Minibinder replacements against a 4a-hydroxytetrahydrobiopterin dehydratase

The site on this 4a-hydroxytetrahydrobiopterin dehydratase, from an unclassified member of the Crocinitomicaceae, was a largely helical surface with aromatic and aliphatic side chains set among lysines and glutamates. A binder had to cover the nonpolar atoms while accommodating charges of both signs.

The target sequence, possibly one domain of the protein: MNDSELYKFLNKYNWEIIENQIYKKFIFQNFSKATKFYNLIADEADKKNHHPKVISSYNKLEVFLTTHDEEEITYKDIELGITISNLFNNNYDE

The starting 66-residue minibinder: QSEAERLLSFSNIELIVEFYEGPEAERNAIYDAYRAETGIDFDDVDTDTRIAFIRRKLREAVEAAQ

Predicted complex (target, then binder):
Amino acid sequence: MNDSELYKFLNKYNWEIIENQIYKKFIFQNFSKATKFYNLIADEADKKNHHPKVISSYNKLEVFLTTHDEEEITYKDIELGITISNLFNNNYDE
Amino acid sequence: QSEAERLLSFSNIELIVEFYEGPEAERNAIYDAYRAETGIDFDDVDTDTRIAFIRRKLREAVEAAQ
């Protein structure tokens, strides 16, 4: 996989690489907003048949994406990452 | 069509990024075509199916330009 393409995604959408995963933390006004966003993520993950690791801490969601059976970051992680970022920007970015 | 040929040379990551960042009209055309062929919302299919469909439409565009 070409590293320059991966870095275009990271810079455009403000994700990071952590231990062979892409990662982003989302912060919300309150727990209810974070919970609703998690449900939006879950719906998209099911549609794409690709699922993140999510850590929920009150008003924060930390999202990790990797392709476990490849043990690397793949285009599946990138598409879901873009989708999650667009969901946030379209619904919560004020 | 040189644009379709250029896009066919893209990796899967490049193609996905281009799909989301490219012209809305081109995205809408893919959504419309998929719905017309299958009756399914393009947002409801997995990444492998989405990439395969986009590449097929690009190949069709190249062939039509000959």
């Amino acid at each position: 996989m070409n590293d320059s393409e991966l870095y275009k995604f990271l810079n455009k959408y403000n994700w990071e690489i952590i231990e062979n995963q892409i990662y982003k933390k989302f912060i919300f006004q309150n727990f209810s907003k974070a919970t609703k966003f998690y449900n939006l993520i879950a719906d998209e993950a099911d549609k794409k048949n690709h699922h993140p690791k999510v850590i929920s801490s009150y008003n924060k969601l930390e999202v990790f994406l990797t392709t476990h059976d490849e043990e690397e970051i793949t285009y599946k992680d990138i598409e879901l990452g873009i989708t999650i970022s667009n969901l946030f920007n379209n619904n919560y970015d004020e | 069509q040189s644009e379709a040929e250029r896009l066919l040379s893209f990796s899967n990551i490049e193609l996905i990024v281009e799909f989301y960042e490219g012209p809305e009209a081109e995205r809408n055309a893919i959504y419309d075509a998929y719905r017309a062929e299958t009756g399914i919302d393009f947002d409801d299919v997995d990444t492998d199916t989405r990439i395969a469909f986009i590449r097929r439409k690009l190949r069709e565009a190249v062939e039509a330009a000959q």

Binder helix 2 lay along target M1, E5, K12, Y13, Y75, I78, E79 and I82. Binder helix 4 and the preceding loop met target K47, K48, Y75, K76 and E79. All structures and effects here came from a prediction model and its scoring of the interface, without experimental confirmation. Each design carried replacements in the binder and was compared with the baseline, the best design up to that point.

Design 1. E14→K/E21→Q/D43→P gave a large predicted loss. Binder E14 had sat against the like-charged target E5, E21 had touched target K12 and hydrogen-bonded to target Y13, and D43 had only grazed the target. The variant could not be placed reliably. Lysine should have suited a neighboring glutamate, so the cost may have come from removing the acid at 21 or constraining the loop with proline.

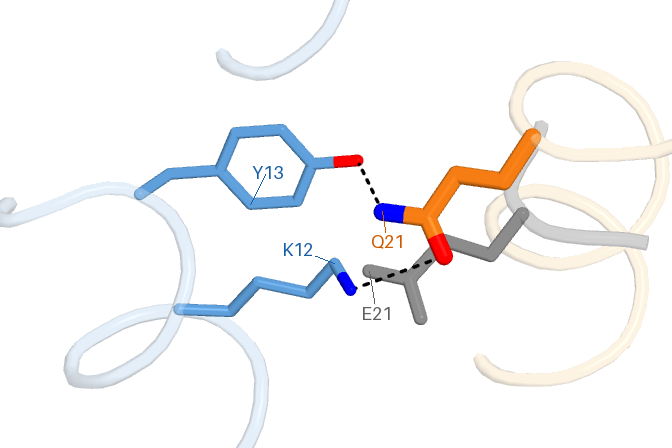
E21→Q beside target K12 and Y13, with the old side chain gray, the new one orange and target residues blue. Dashes in these pictures mark polar contacts in a single prediction; some don't hold up in repeat predictions, and the text doesn't count them.

Design 2. E21→L/V45→Q/D46→Q was inferior by the score. Leucine touched target K8, K12 and Y13 but could not keep the hydrogen bond to the tyrosine. Binder Q45 remained peripheral, and position 46 shifted from target K48 to target N49. Binder I16 and R50 also lost packing, suggesting that the disturbance spread beyond the replaced residues.

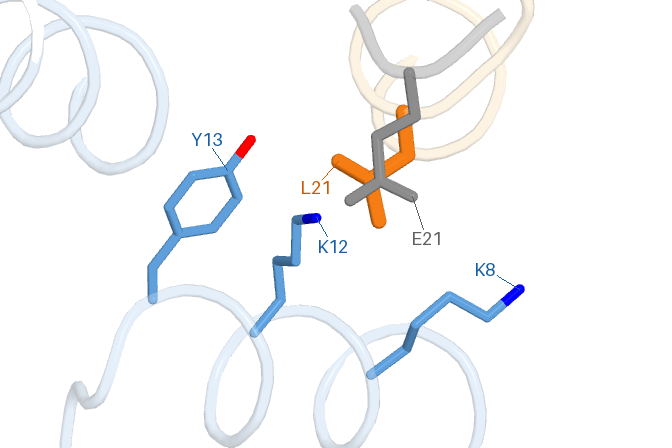
E21→L with target K8, K12 and Y13.

Design 3. N12→M/I51→G made a much poorer predicted binder, with no dependable pose. Both original residues had rested on target Y75, one from each contacting helix. Glycine removed one side chain from that ring and may also have destabilized helix 4, although methionine could have contributed to the loss.

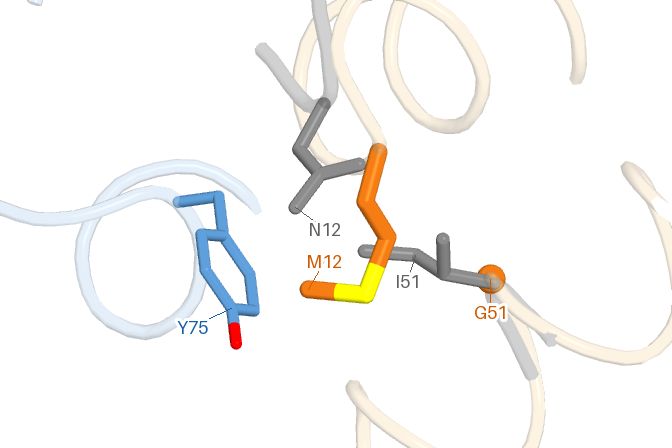
N12→M/I51→G around target Y75, with the variant superimposed on the baseline pose.

Design 4. The predicted effect of V17→D/T47→L was strongly negative, and the binder's position became uncertain. Binder T47 had fitted against target Y75, K76 and E79, donating a hydrogen bond to the glutamate that leucine could not supply. Aspartate at 17 would also have put a charge near the nonpolar target I78 and I82, which valine had brushed.

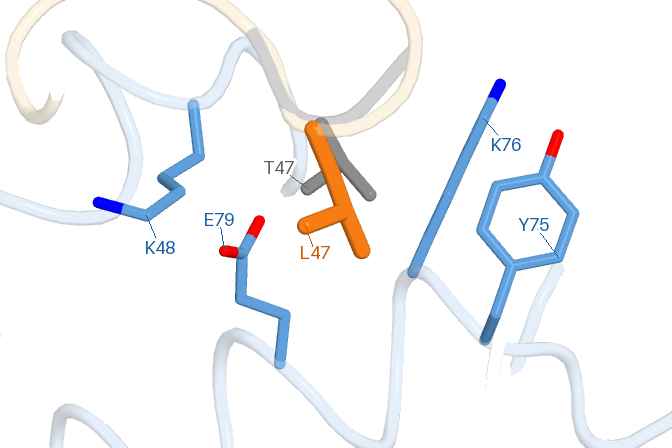
T47→L among target K48, Y75, K76 and E79, overlaid on the baseline pose.

Design 5. D44→N/V45→I left the score essentially unchanged, and the baseline stood. Binder N44 still lay against target K47 but no longer formed a salt bridge, while I45 was as peripheral as valine had been. Binder R50 lost its packing on target K48. The salt bridge appeared dispensable here, perhaps because water competes well for charges at an interface's edge.

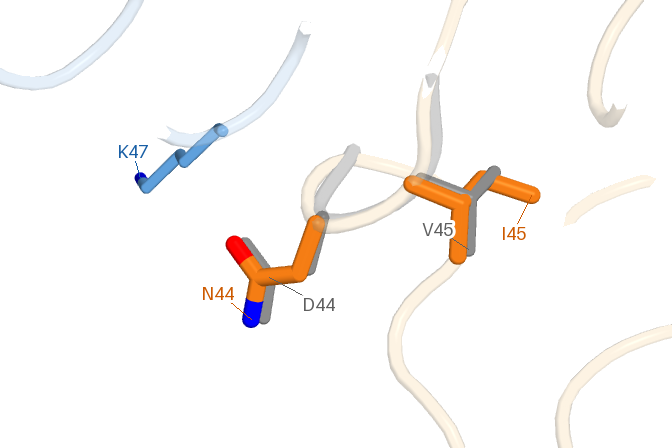
D44→N/V45→I near target K47.

Design 6. With D43→T/R50→Y came a large predicted loss and no trustworthy model of the complex. Binder D43 had made little contact, whereas R50 had formed a salt bridge with target E79, despite lying close to the positive target K48. Losing that ion pair was a plausible cause, though the loop replacement was not tested separately.

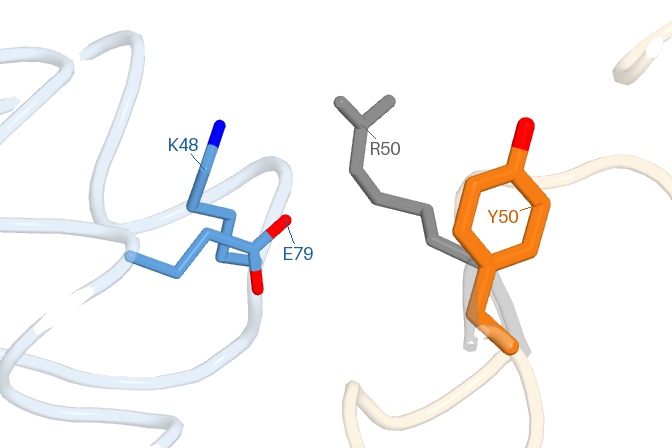
R50→Y beside target K48 and E79.

Design 7. N12→W/D44→W/T47→K was far inferior by the score. Bulky indoles took the place of small polar residues that had touched target Y75 and K47, respectively. Lysine at 47 might have paired with target E79, but it also brought a long, positive side chain toward target K76. No reliable pose emerged to distinguish these possibilities.

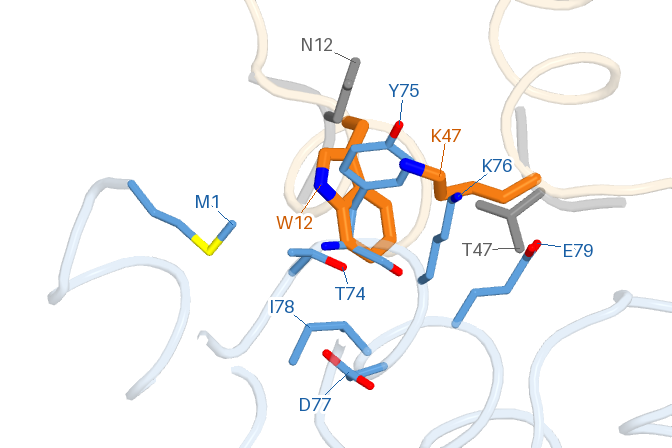
T47→K/N12→W near target M1, Y75, K76 and E79, superimposed on the baseline pose.

Design 8. For D43→Y/D48→I, the predicted effect was heavily negative, and the docking was unresolved. Binder D48 had hydrogen-bonded to target Y75 and formed a salt bridge with target K76, neither of which an isoleucine side chain can do. Tyrosine at 43 also removed an acid from the vicinity of target K47 and K48.

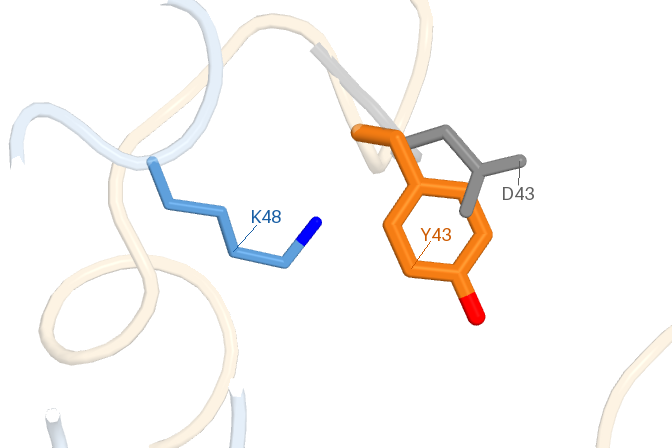
D43→Y near target K48, with the variant placed on the baseline pose.

Design 9. I16→N/D46→Y yielded a far poorer predicted binder that lacked a well-defined placement. Binder I16 had packed against target Y75 and E79, and asparagine offered less nonpolar surface there. Tyrosine at 46 exchanged a small acid next to target K48 for a large ring, which the loop may have struggled to accommodate.

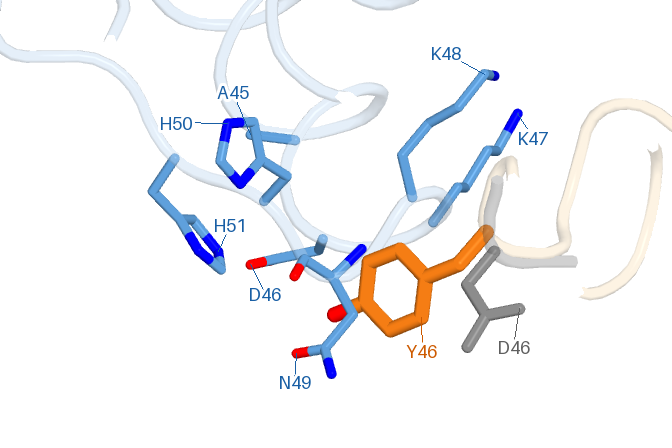
D46→Y against the target segment from A45 to H51, overlaid on the baseline pose.

Design 10. S11→G/E14→D/E21→A brought a large predicted loss. Glycine and alanine lacked the groups through which binder S11 and E21 had hydrogen-bonded to target E5 and Y13, respectively, while D14 retained a negative charge near target E5. The complex was not modelled convincingly, possibly because helix 2 had lost polar anchors at both ends.

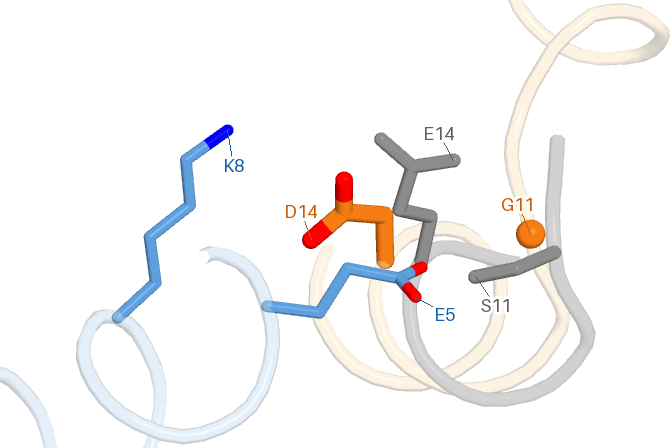
E14→D/S11→G beside target E5 and K8.

Design 11. I13→M/I16→V/D48→Y was markedly inferior by the score. Binder M13 kept target Y75 and I78 but traded target M1 and E5 for L6 and T74. Binder V16 retained both of isoleucine's partners. Binder Y48 only skimmed target Y75, forfeiting aspartate's hydrogen bond and its salt bridge to target K76. A new backbone hydrogen bond between binder D46 and target K47 evidently did not compensate.

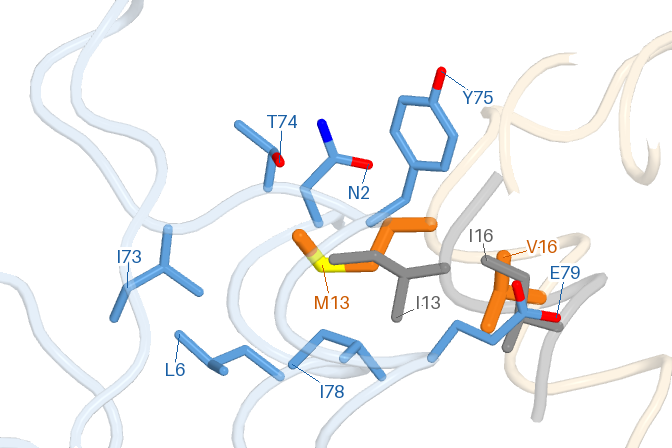
I13→M/I16→V with target L6, T74, Y75, I78 and E79.

Design 12. E3→R/E21→D produced a predicted gain and became the baseline. Position 3 made no persistent target contact with either side chain. Binder D21, like glutamate before it, lay against target K12 and hydrogen-bonded to target Y13, so the contacts did not explain the gain. A shorter acid may have held those interactions at a smaller cost in flexibility, or arginine may have acted indirectly.

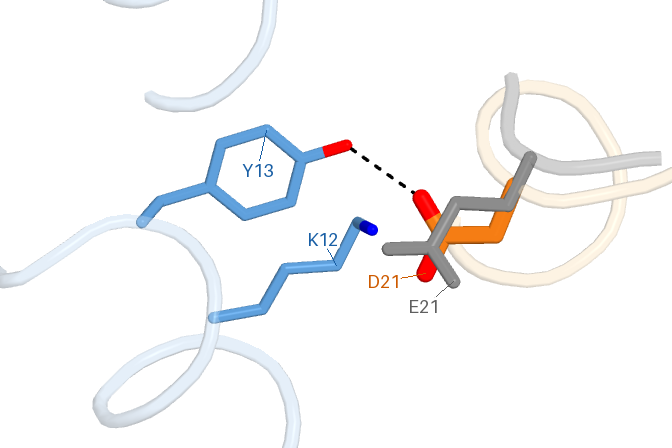
E21→D beside target K12 and Y13.

Design 13. D43→Q/D48→Y was a much poorer predicted binder, without a credible pose. Binder D43 had been marginal to the interface, while D48 had again linked target Y75 and K76. Every design that replaced D48 had fared badly, which suggested a need for its carboxylate, although other replacements always accompanied it.

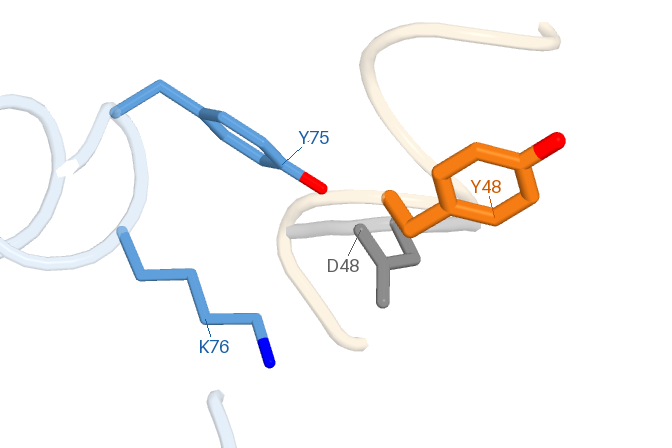
D48→Y with target Y75 and K76.

Design 14. The predicted effect of F10→M/E14→Q was positive, and both replacements joined the baseline. Position 10 had no lasting target contact before or after. Binder Q14 preserved the packing against target E5 while removing the opposition of two carboxylates. Relief of that repulsion was the likeliest explanation, though methionine's share was unknown.

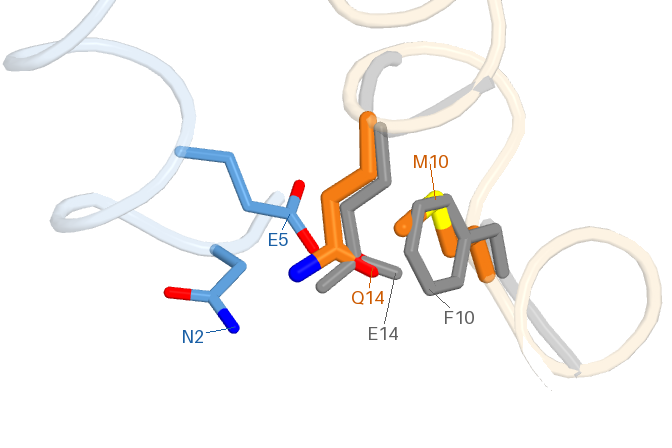
E14→Q/F10→M near target N2 and E5.

Design 15. I13→H/D46→N caused a large predicted loss and left the binding mode in doubt. Binder I13 had nestled among target M1, E5, Y75 and I78, where a flat, polar imidazole probably fitted poorly. Binder D46 had touched target K48 and made a backbone hydrogen bond with target K47. Asparagine could in principle keep that bond, but gave up the charge.

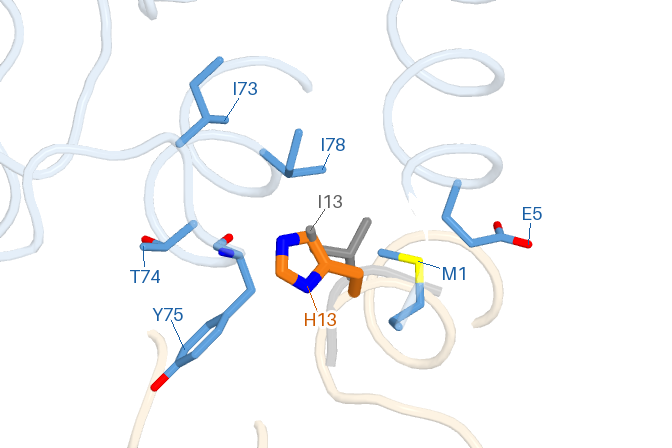
I13→H among target M1, E5, Y75 and I78.

Design 16. Q14→H/T47→H was about level by the score and was not carried forward. Binder H14 added a hydrogen bond to target E5. Binder H47 kept the hydrogen bond to target E79, reached target K48, H50 and L80, and added backbone-mediated hydrogen bonds with target K48 and Y75. Position 47 could therefore accept a larger residue, but the extra contacts brought no net gain, perhaps because burying polar groups carries its own cost.

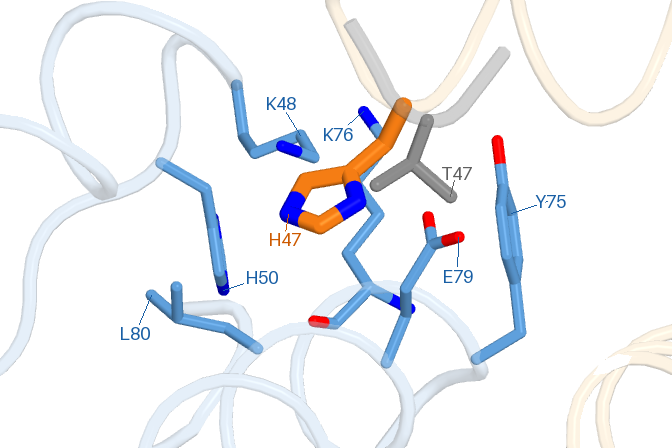
T47→H surrounded by target K48, H50, Y75, K76, E79 and L80.

Design 17. I13→K/D21→P/I51→L had a strongly negative predicted effect, and no reliable arrangement was found. Lysine introduced a charge where isoleucine had covered target M1, Y75 and I78. Proline could distort helix 2, and it removed the acid that in this baseline formed a salt bridge with target K12 and a hydrogen bond with target Y13. Leucine at 51, beside target Y75, was chemically the mildest change.

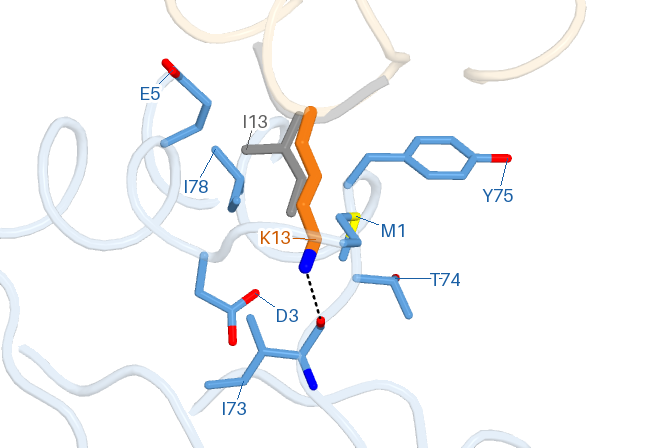
I13→K near target M1, E5, Y75 and I78.

Design 18. I13→L/R50→K was far inferior by the score. Binder L13 touched the same four target residues as isoleucine. Binder K50 kept the salt bridge to target E79 but lost arginine's packing on target K48 and E79, and the backbone hydrogen bond from binder D46 to target K47 disappeared. Preserving hydrophobicity and charge was not enough, so isoleucine's branching, arginine's broad guanidinium group, or both, probably mattered.

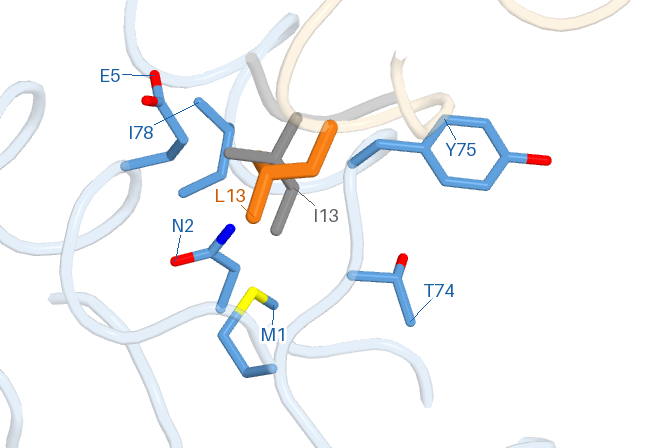
I13→L with target M1, E5, Y75 and I78.

Design 19. S2→T/V17→L/I54→R made a better predicted binder and was adopted. Positions 2 and 54 had no sustained target contact in either form. Valine at 17 had touched target K8 in the baseline, whereas leucine reached the ring of target F9. That nonpolar pairing offered a reasonable explanation, without excluding indirect effects from the other two replacements.

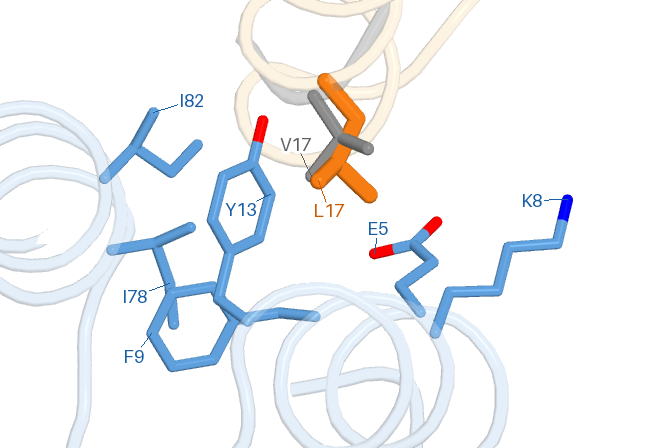
V17→L with target K8, F9, Y13, I78 and I82.

Design 19 was the best overall, combining S2→T/E3→R/F10→M/E14→Q/V17→L/E21→D/I54→R. It was a far better predicted binder than the starting design, and its interface was modelled with confidence.

The final sequence: QTRAERLLSMSNIQLILEFYDGPEAERNAIYDAYRAETGIDFDDVDTDTRIAFRRRKLREAVEAAQ

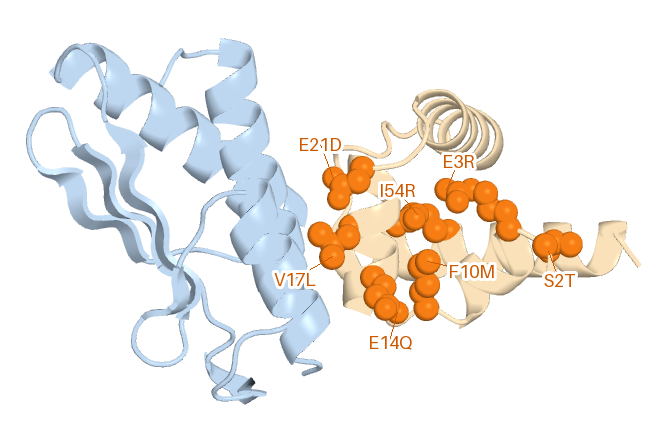
The final complex, with the target pale blue, the binder pale orange and side chains that differ from the start as orange spheres.

The predictions favored a binder that enclosed target Y75 with N12, I13, I16 and I51, with isoleucine at 13 also covering target M1 and I78. Around that center, they favored an aspartate at binder position 48 for target Y75 and K76, an arginine at 50 for target E79, and a hydrogen-bond donor at 47, threonine or histidine, for the same glutamate. Binder Y20 also hydrogen-bonded to target E79 and touched target I82, but was never varied.

Along helix 2, the preferred residues were serine at the entry position 11 and a neutral polar side chain at 14, both facing target E5, then leucine at 17 for target F9 and a short acid at 21 for target K12 and Y13. In the loop, the charge at binder position 44 appeared optional, whereas every design that replaced D43 or D46 did worse.

Since replacements always came in groups, these assignments remained inferences. The predictions argued against an acid at binder position 14, polar or charged residues in place of I13 and I16, glycine or proline in the contacting helices, and loss of the acids at 21 and 48. Even conservative exchanges at 13 and 50 were costly when made together.